Researcher: The target is a TetR/AcrR family transcriptional regulator from an unclassified Paenibacillus: MIIGTYGTKYDLFFSAIQLYIGDKIEAVVHLLSQPGSIKEAITMIFNESVRVLTDPKLSKECFIMNSAIEQVPHHHEIKVFISANTERLELAFYNALVRAQKEGELHSTESELLSIARFLNHARLSLTLTAKTAASPEVLKDVVRTTLSILD

The starting design is a 66-residue minibinder: MTFEELMFSPNFDEEKEEKLYELIKEYAEENDMSLDSVIRFAAAKLSQQKGISYEDAYKKVKEKVQ

Predicted complex (target, then binder):
Amino acid sequence: MIIGTYGTKYDLFFSAIQLYIGDKIEAVVHLLSQPGSIKEAITMIFNESVRVLTDPKLSKECFIMNSAIEQVPHHHEIKVFISANTERLELAFYNALVRAQKEGELHSTESELLSIARFLNHARLSLTLTAKTAASPEVLKDVVRTTLSILD
Amino acid sequence: MTFEELMFSPNFDEEKEEKLYELIKEYAEENDMSLDSVIRFAAAKLSQQKGISYEDAYKKVKEKVQ
Repeated sequence: MIIGTYGTKYDLFFSAIQLYIGDKIEAVVHLLSQPGSIKEAITMIFNESVRVLTDPKLSKECFIMNSAIEQVPHHHEIKVFISANTERLELAFYNALVRAQKEGELHSTESELLSIARFLNHARLSLTLTAKTAASPEVLKDVVRTTLSILD
Repeated sequence: MTFEELMFSPNFDEEKEEKLYELIKEYAEENDMSLDSVIRFAAAKLSQQKGISYEDAYKKVKEKVQ
């Protein structure tokens, strides 16, 4: 690893943010855009969140996510990156919910779909905070179960 | 590695691909999902990682699960 100039620690940090967060969001967006049950896809997405948040071997990954969020007010590049990927994810949830409604998998009204997409995106991010304060896998799984019930 | 871990892994090589195939049936049973649904999830991952069409990925995964 080569560290070159002033601000090199920041550049390495931002690169780690882009790689880790970008790859995770891209995987979720891709999964949501493919054929299949949206309820099952969203279940898998949230199960993965719980796995990452409760595995002590993945504490570096949790640190990168938390650090990125904390730096949003301080670094325009990080703010732009996080905001753009949050919007991508919200749109991916929304499009998947529209497809699920059209296919008869969901019974939510059209006017509810964007709110549900925003809620799912919020719930995914808020699990990070819950993990920091509670740490119990049982608590996280309970929150996920209730979150997913919005799709019933 | 679990099925979910492989599905969301950024580093996807041939070893992880083979492990993913091995886990499809078990994951479907454990989560009360249809086998075809889990095949389609795996196909989504394969098409993303290898740059092949979803249809070609689906055929490959289905063949491997037999």

Where do they meet?

Modeller: On a mostly helical stretch of the target, from Asp23 to Arg51. It offers hydrophobic side chains such as Val28, Leu31, Met44 and Ile45, polar ones such as His30, Glu40 and Asn47, and a loop from Gln34 to Ser37. All the structures and binding changes here are computed predictions, not measurements.

Researcher: The first round changes binder Phe8 to Ala and Ser34 to Asn. Phe8, in helix 1, lies against target Ala27, Val28, Met44, Ile45 and Glu48, while loop residue Ser34 grazes target Glu40. Does the pair reduce binding?

Modeller: Yes, it sharply reduces predicted binding, and the variant has no reliable placement. Losing the ring probably uncovers the hydrophobic patch, though this round cannot separate the mutations. The starting design remains the parent, the best so far, on which the next round builds.

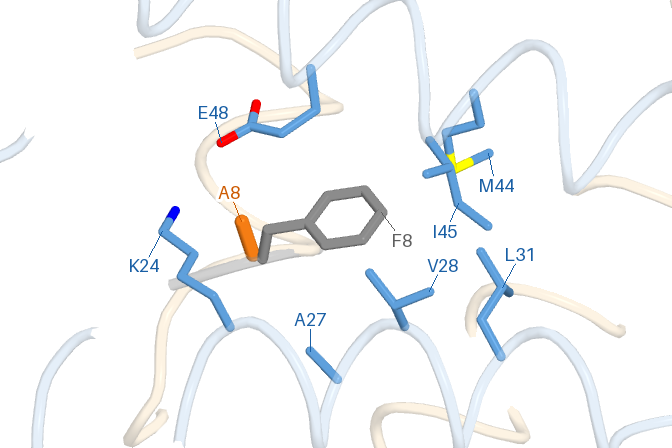
Binder Phe8 to Ala, overlaid on the parent's pose, with the old side chain gray, the new one orange, and target residues including Val28, Met44 and Ile45 blue. Dashes in these pictures mark polar contacts in a single prediction; the text follows the consensus of the predictions, so the two can differ.

Researcher: Binder Tyr27, in helix 2, rests on target Met44. Would Tyr27 to Met disrupt binding?

Modeller: Yes, binding is predicted to weaken. The pose is too uncertain to give new contacts, but a flexible chain may cover that methionine less well than a ring.

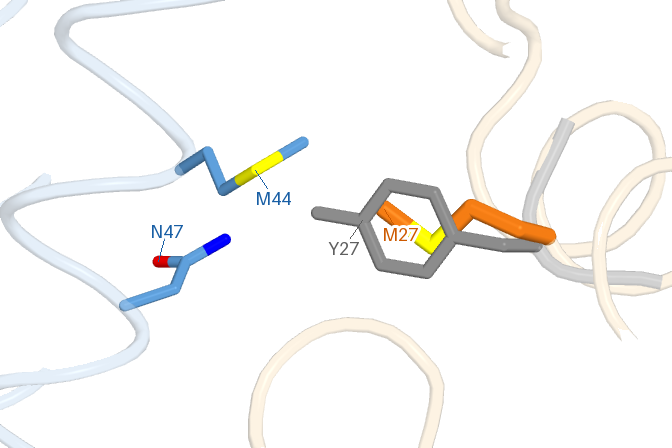
Binder Tyr27 to Met, beside target Met44 and Asn47.

Researcher: In helix 3, binder Ala44 touches target Gln34 and hydrogen-bonds through its backbone to target His30. Does the Ala44 to Gly variant still hold on as well?

Modeller: Yes, and far better in the prediction, so it becomes the parent. Gly44 only brushes those residues, but binder Phe8 gains target Leu31, binder Glu4 meets target Glu48, and binder Tyr27 hydrogen-bonds to target Asn47. Removing the methyl may let the whole binder settle more snugly.

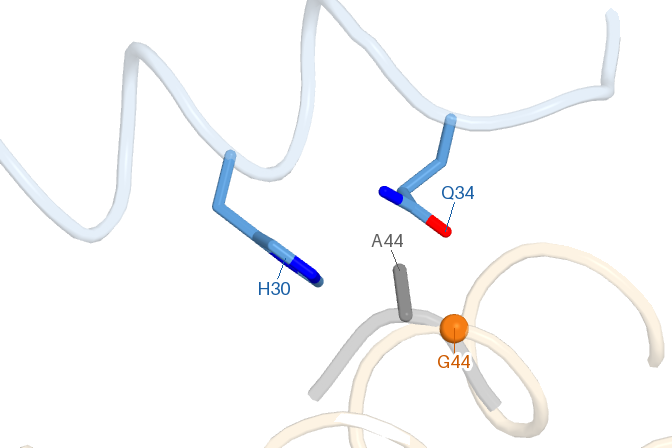
Binder Ala44 to Gly, beside target His30 and Gln34.

Researcher: Binder Phe12, in a loop, and Lys59, in helix 4, have no lasting target contact. What happens to affinity with Phe12 to Leu and Lys59 to Glu?

Modeller: Predicted affinity rises, and both are carried forward. Neither new residue engages the target. Binder Arg40 picks up target Gly36 and binder Pro10 leaves target Asp23, but the contacts don't clearly explain the gain.

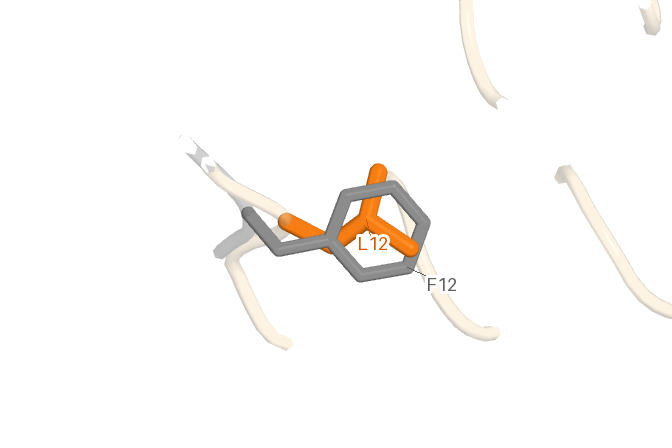
Binder Phe12 to Leu, with no target residue near enough to draw.

Researcher: Binder Lys45, in helix 3, skims target His30. Would Lys45 to Tyr be a step backward?

Modeller: Yes, modelled binding worsens greatly. The tyrosine also just skims His30. The previous round's contact shifts reverse, and binder Thr2 meets target Arg51. That hints at altered seating, but leaves the size of the loss unexplained.

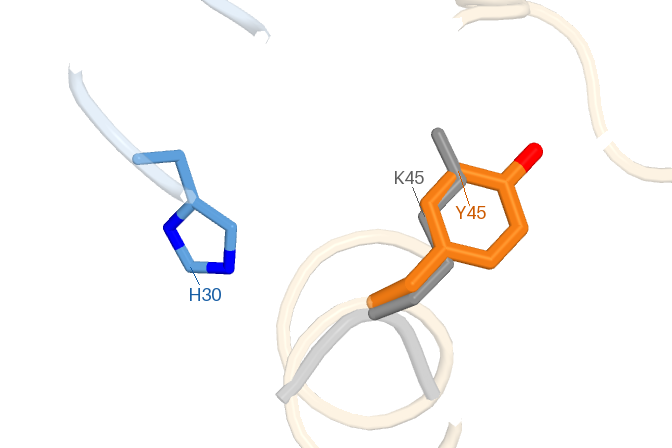
Binder Lys45 to Tyr, near target His30.

Researcher: Binder Arg40, also in helix 3, lies along target Pro35 and Gly36. If we swap in Arg40 to Ile, does the binder hold on any differently?

Modeller: Not really; predicted binding is about the same, and the parent keeps Arg40. Isoleucine retains the Pro35 contact while some contacts elsewhere shift, suggesting the charge is dispensable here.

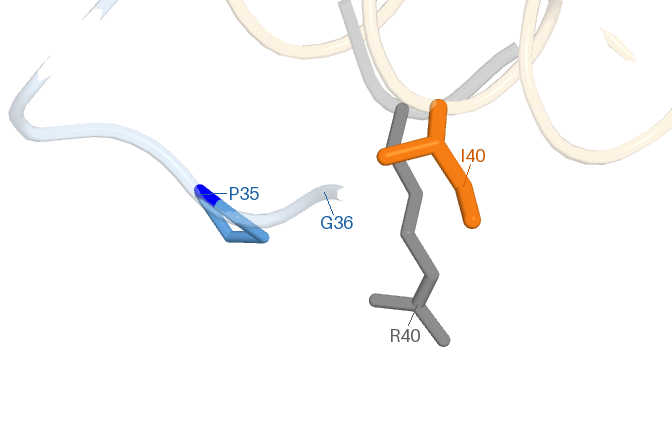
Binder Arg40 to Ile, beside target Pro35 and Gly36.

Researcher: Binder Phe41, in helix 3, nestles among target Leu31, Gly36, Glu40, Ala41 and Met44. In this parent, binder Gly44 makes a backbone hydrogen bond to target His30. Do Phe41 to Leu and Gly44 to Ala reduce binding?

Modeller: Yes, computed binding drops steeply, with no trustworthy pose. The pair removes a ring and undoes an earlier favorable mutation, so both may contribute.

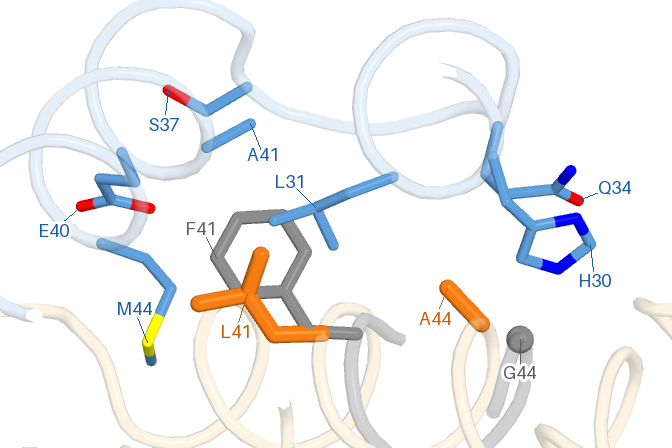
Binder Phe41 to Leu and Gly44 to Ala, near target His30, Leu31, Glu40 and Met44.

Researcher: Binder Glu4, in helix 1, touches target Asn47 and Glu48, and binder Tyr27 touches target Met44. Both hydrogen-bond to Asn47. Would Glu4 to Arg with Tyr27 to His disrupt binding?

Modeller: Yes, predicted binding is badly disrupted, and the placement is uncertain. Disturbing those hydrogen bonds could be responsible, as could putting a positive charge near target Arg51.

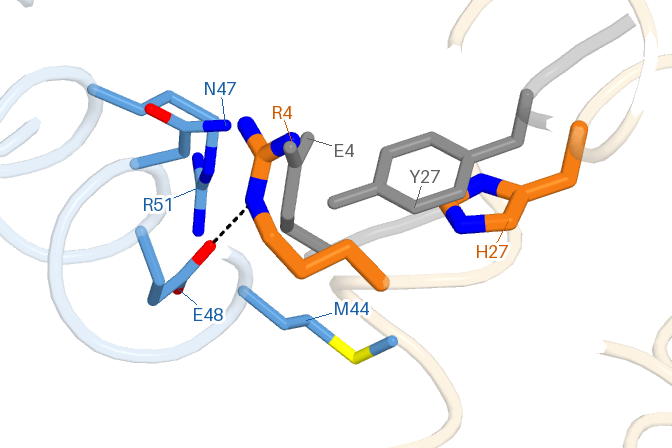
Binder Glu4 to Arg and Tyr27 to His, near target Met44, Asn47, Glu48 and Arg51.

Researcher: Binder Phe8 now covers target Leu31 along with its original patch. Does the Phe8 to Lys variant hold on as well as before?

Modeller: No, it is expected to hold far less well, and no clear pose emerges. Burying a charge among mostly hydrophobic side chains is probably costly.

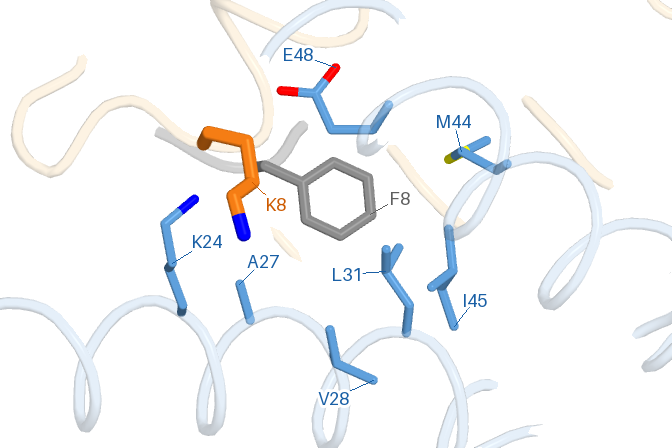
Binder Phe8 to Lys, among target Val28, Leu31, Met44 and Ile45.

Researcher: Binder Tyr54, in helix 4, leans on target Pro35. What happens to affinity when Tyr54 to Ile is introduced?

Modeller: Predicted affinity falls. Isoleucine merely grazes target Gln34, and binder Arg40 and Phe41 lose contacts with the same target loop. Aromatic rings sit well against proline, so the tyrosine may steady this edge.

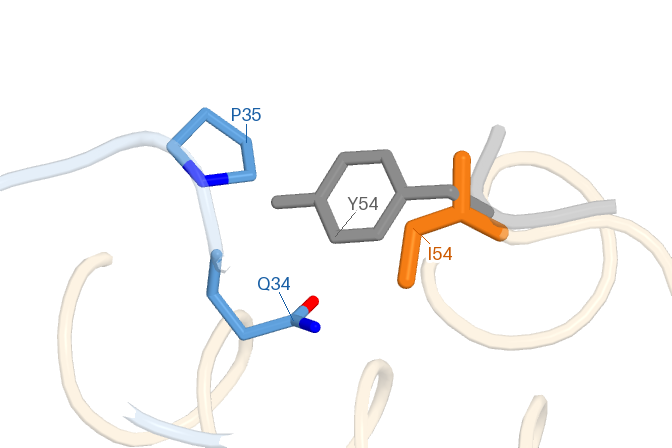
Binder Tyr54 to Ile, beside target Gln34 and Pro35.

Researcher: Binder Gln48, in helix 3, touches and hydrogen-bonds to target His30, while binder Tyr27 still meets target Met44 and Asn47. Would Tyr27 to Phe with Gln48 to Lys be a step backward?

Modeller: Yes, a long one for predicted binding. Phe27 keeps Met44 and Lys48 keeps His30, but both hydrogen bonds go, and binder Glu4 loses target Asn47 and Glu48. A new salt bridge from Lys48 to target Glu26 apparently cannot compensate. Either mutation could be the cause.

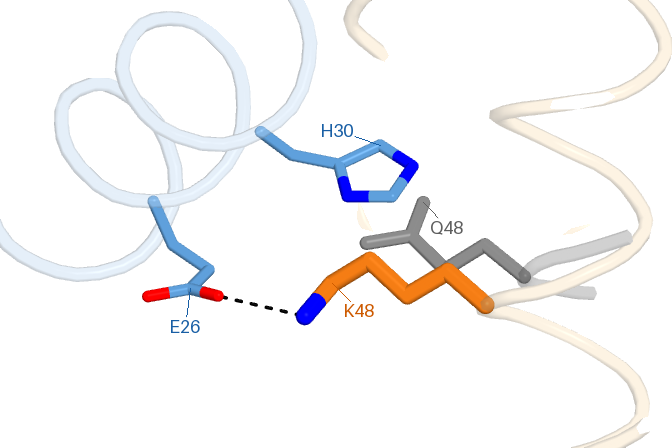
Binder Gln48 to Lys, beside target Glu26 and His30.

Researcher: Binder Met33, in a loop, contacts target Glu40 and Thr43. If we swap in Met33 to Phe, does the hold change?

Modeller: Yes, the binder is predicted to hold on better, and this becomes the parent. Phe33 keeps both contacts and reaches target Met44. Covering more of that methionine plausibly outweighs the costs: binder Tyr27 and Asn31 lose hydrogen bonds to target Asn47, and binder Glu4 sits near the like charge of target Glu48.

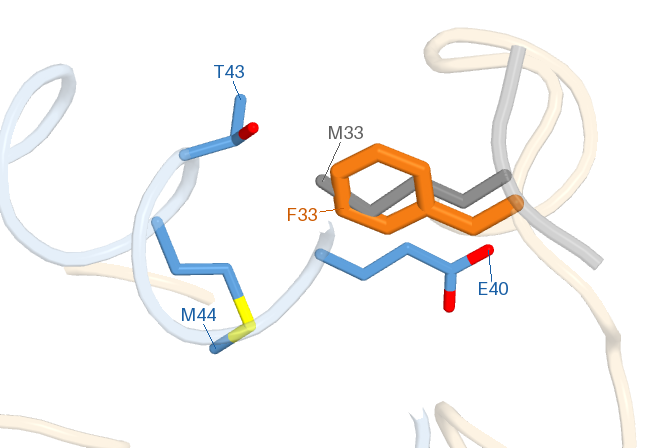
Binder Met33 to Phe, beside target Glu40, Thr43 and Met44.

Researcher: Binder Glu5, in helix 1, forms a salt bridge with target Arg51, and binder Phe41 occupies its pocket between target Leu31 and Met44. Do Glu5 to Asp and Phe41 to Tyr reduce binding?

Modeller: Yes, the predicted reduction is large. Asp5 keeps the bridge. Tyr41 hydrogen-bonds to target Glu40 and the backbone of target Ser37, but loses target Gly36 and Ala41, while binder Ser34 and Ser37 each give up a hydrogen bond. The hydroxyl may crowd the pocket, though its effect isn't isolated.

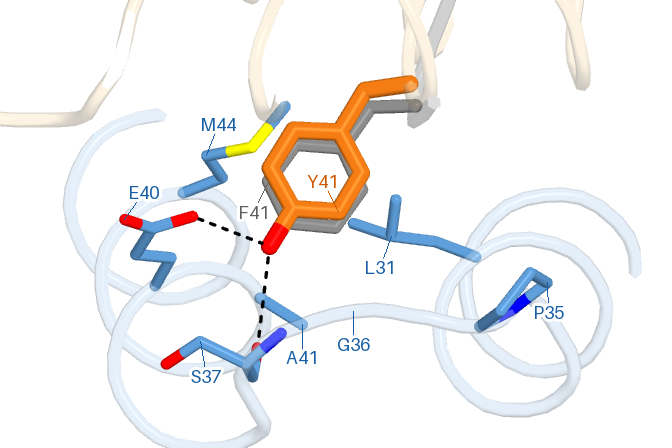
Binder Phe41 to Tyr, among target Leu31, Ser37, Glu40 and Met44.

Researcher: Would binder Phe41 to Val, alone in that same pocket, disrupt binding?

Modeller: Yes, modelled binding is severely disrupted. Valine reaches only target Met44, which binder Phe33 now loses. It looks too short to fill the space.

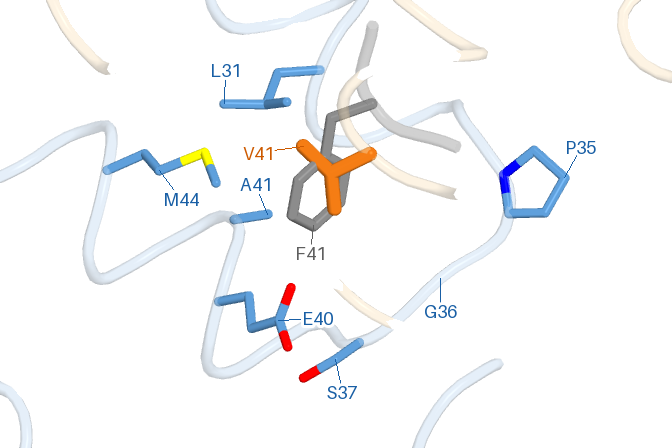
Binder Phe41 to Val, near target Leu31, Glu40 and Met44.

Researcher: Back at the patch around target Val28 and Ile45, does the binder hold on as well with Phe8 to Gln?

Modeller: No, its predicted hold is much weaker, without a dependable pose. Even an uncharged polar side chain seems a poor match for this greasy surface.

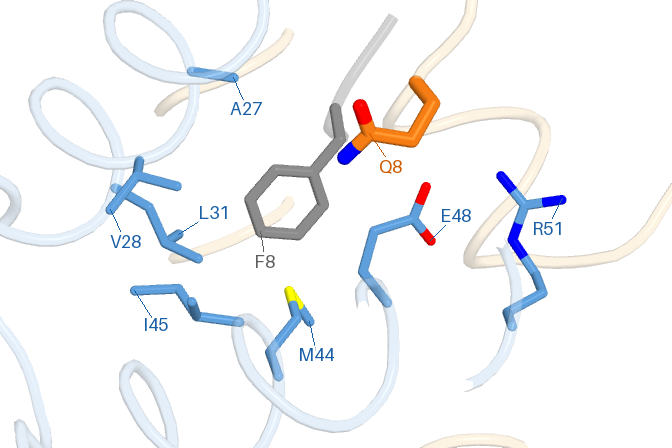
Binder Phe8 to Gln, near target Val28, Leu31, Met44 and Ile45.

Researcher: Binder Phe41 spans its pocket from target Gly36 to Met44. What happens to affinity with Phe41 to Leu by itself?

Modeller: Computed affinity falls a long way. Leucine makes only glancing contact with target Leu31, Glu40 and Met44. Hydrophobicity alone appears insufficient without the ring's reach and flat shape.

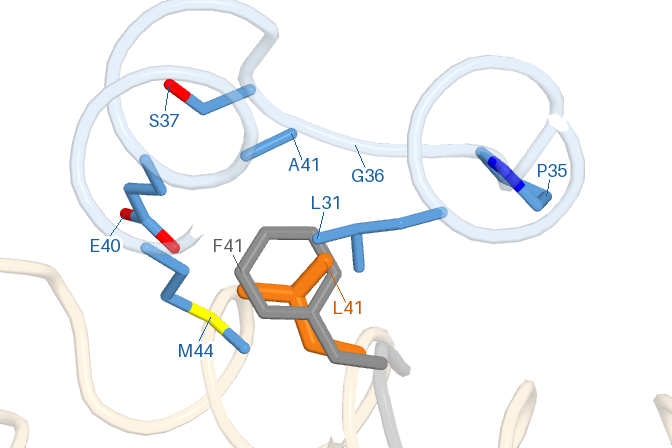
Binder Phe41 to Leu, near target Leu31, Gly36, Glu40 and Met44.

Researcher: Binder Glu5 pairs with target Arg51, and binder Phe8 covers the hydrophobic patch. Would Glu5 to Asp with Phe8 to Gln be a step backward?

Modeller: Yes, predicted binding is far worse, and the pose is unresolved. Gln8 alone gives a large loss too, so this says little about Asp5.

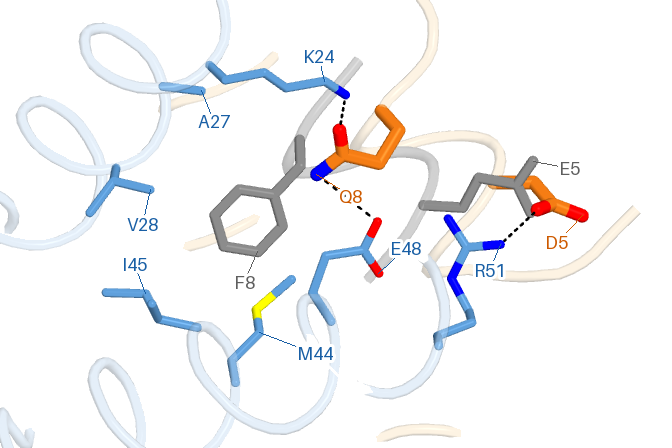
Binder Phe8 to Gln and Glu5 to Asp, near target Val28, Met44, Glu48 and Arg51.

Researcher: Binder Tyr27 rests on target Met44, which also lines binder Phe41's pocket. If we swap in Tyr27 to Asn and Phe41 to His, does the binder hold on differently?

Modeller: Yes, it loses hold in the prediction, though less than with the other replacements of Phe41. Asn27 has no stable contact, and binder Met7 leaves target Met44. His41 keeps the pocket contacts and hydrogen-bonds to the backbone of target Ser37. Its flat ring may partly stand in for phenylalanine, but the mutations' shares are unknown.

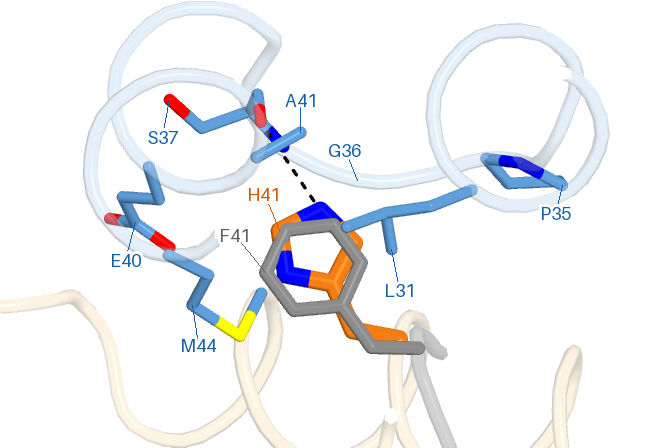
Binder Phe41 to His, among target Leu31, Ser37, Glu40 and Met44.

Researcher: Binder Glu4 hydrogen-bonds to target Asn47 close to target Glu48, and binder Tyr54 lies on target Pro35. Do Glu4 to Tyr and Tyr54 to Ile reduce binding?

Modeller: Yes, predicted binding is greatly reduced, with no convincing placement. Ile54 is unfavorable alone in an earlier parent, and a bulky Tyr4 may add to the loss.

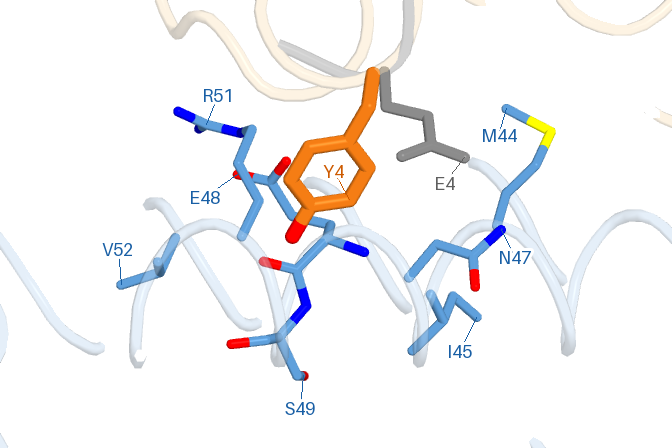
Binder Glu4 to Tyr, overlaid on the parent's pose, near target Asn47, Glu48 and Arg51.

Researcher: Which design comes out best?

Modeller: The one carrying Phe12 to Leu, Met33 to Phe, Ala44 to Gly and Lys59 to Glu. Its interface is confidently modelled, and its predicted binding is far better than the start's: MTFEELMFSPNLDEEKEEKLYELIKEYAEENDFSLDSVIRFAAGKLSQQKGISYEDAYEKVKEKVQ

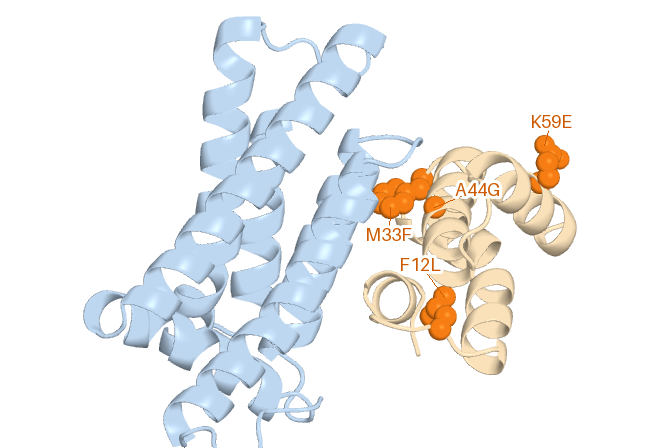
The final complex, with the target pale blue, the binder pale orange, and side chains that differ from the start as orange spheres.

Researcher: So what does this target want from a binder?

Modeller: The predictions favor phenylalanine at binder position 8, over target Val28, Leu31 and Ile45, and at position 41, in the pocket by the target loop. Both touch target Met44, which binder Phe3, Met7, Tyr27 and Phe33 also surround. They favor glycine at binder position 44, facing target His30, and an aromatic Tyr54 on target Pro35.

Around that core, binder Glu4, Glu5, Ser37 and Gln48 meet target Asn47, Arg51, Glu40 and His30 respectively, though no round isolates their value. Binder position 40 tolerates isoleucine. The predictions argue against smaller or more polar residues at binder positions 8 and 41, methionine at 27 and tyrosine at 45, and against assuming that a new hydrogen bond or salt bridge repays the contacts it displaces.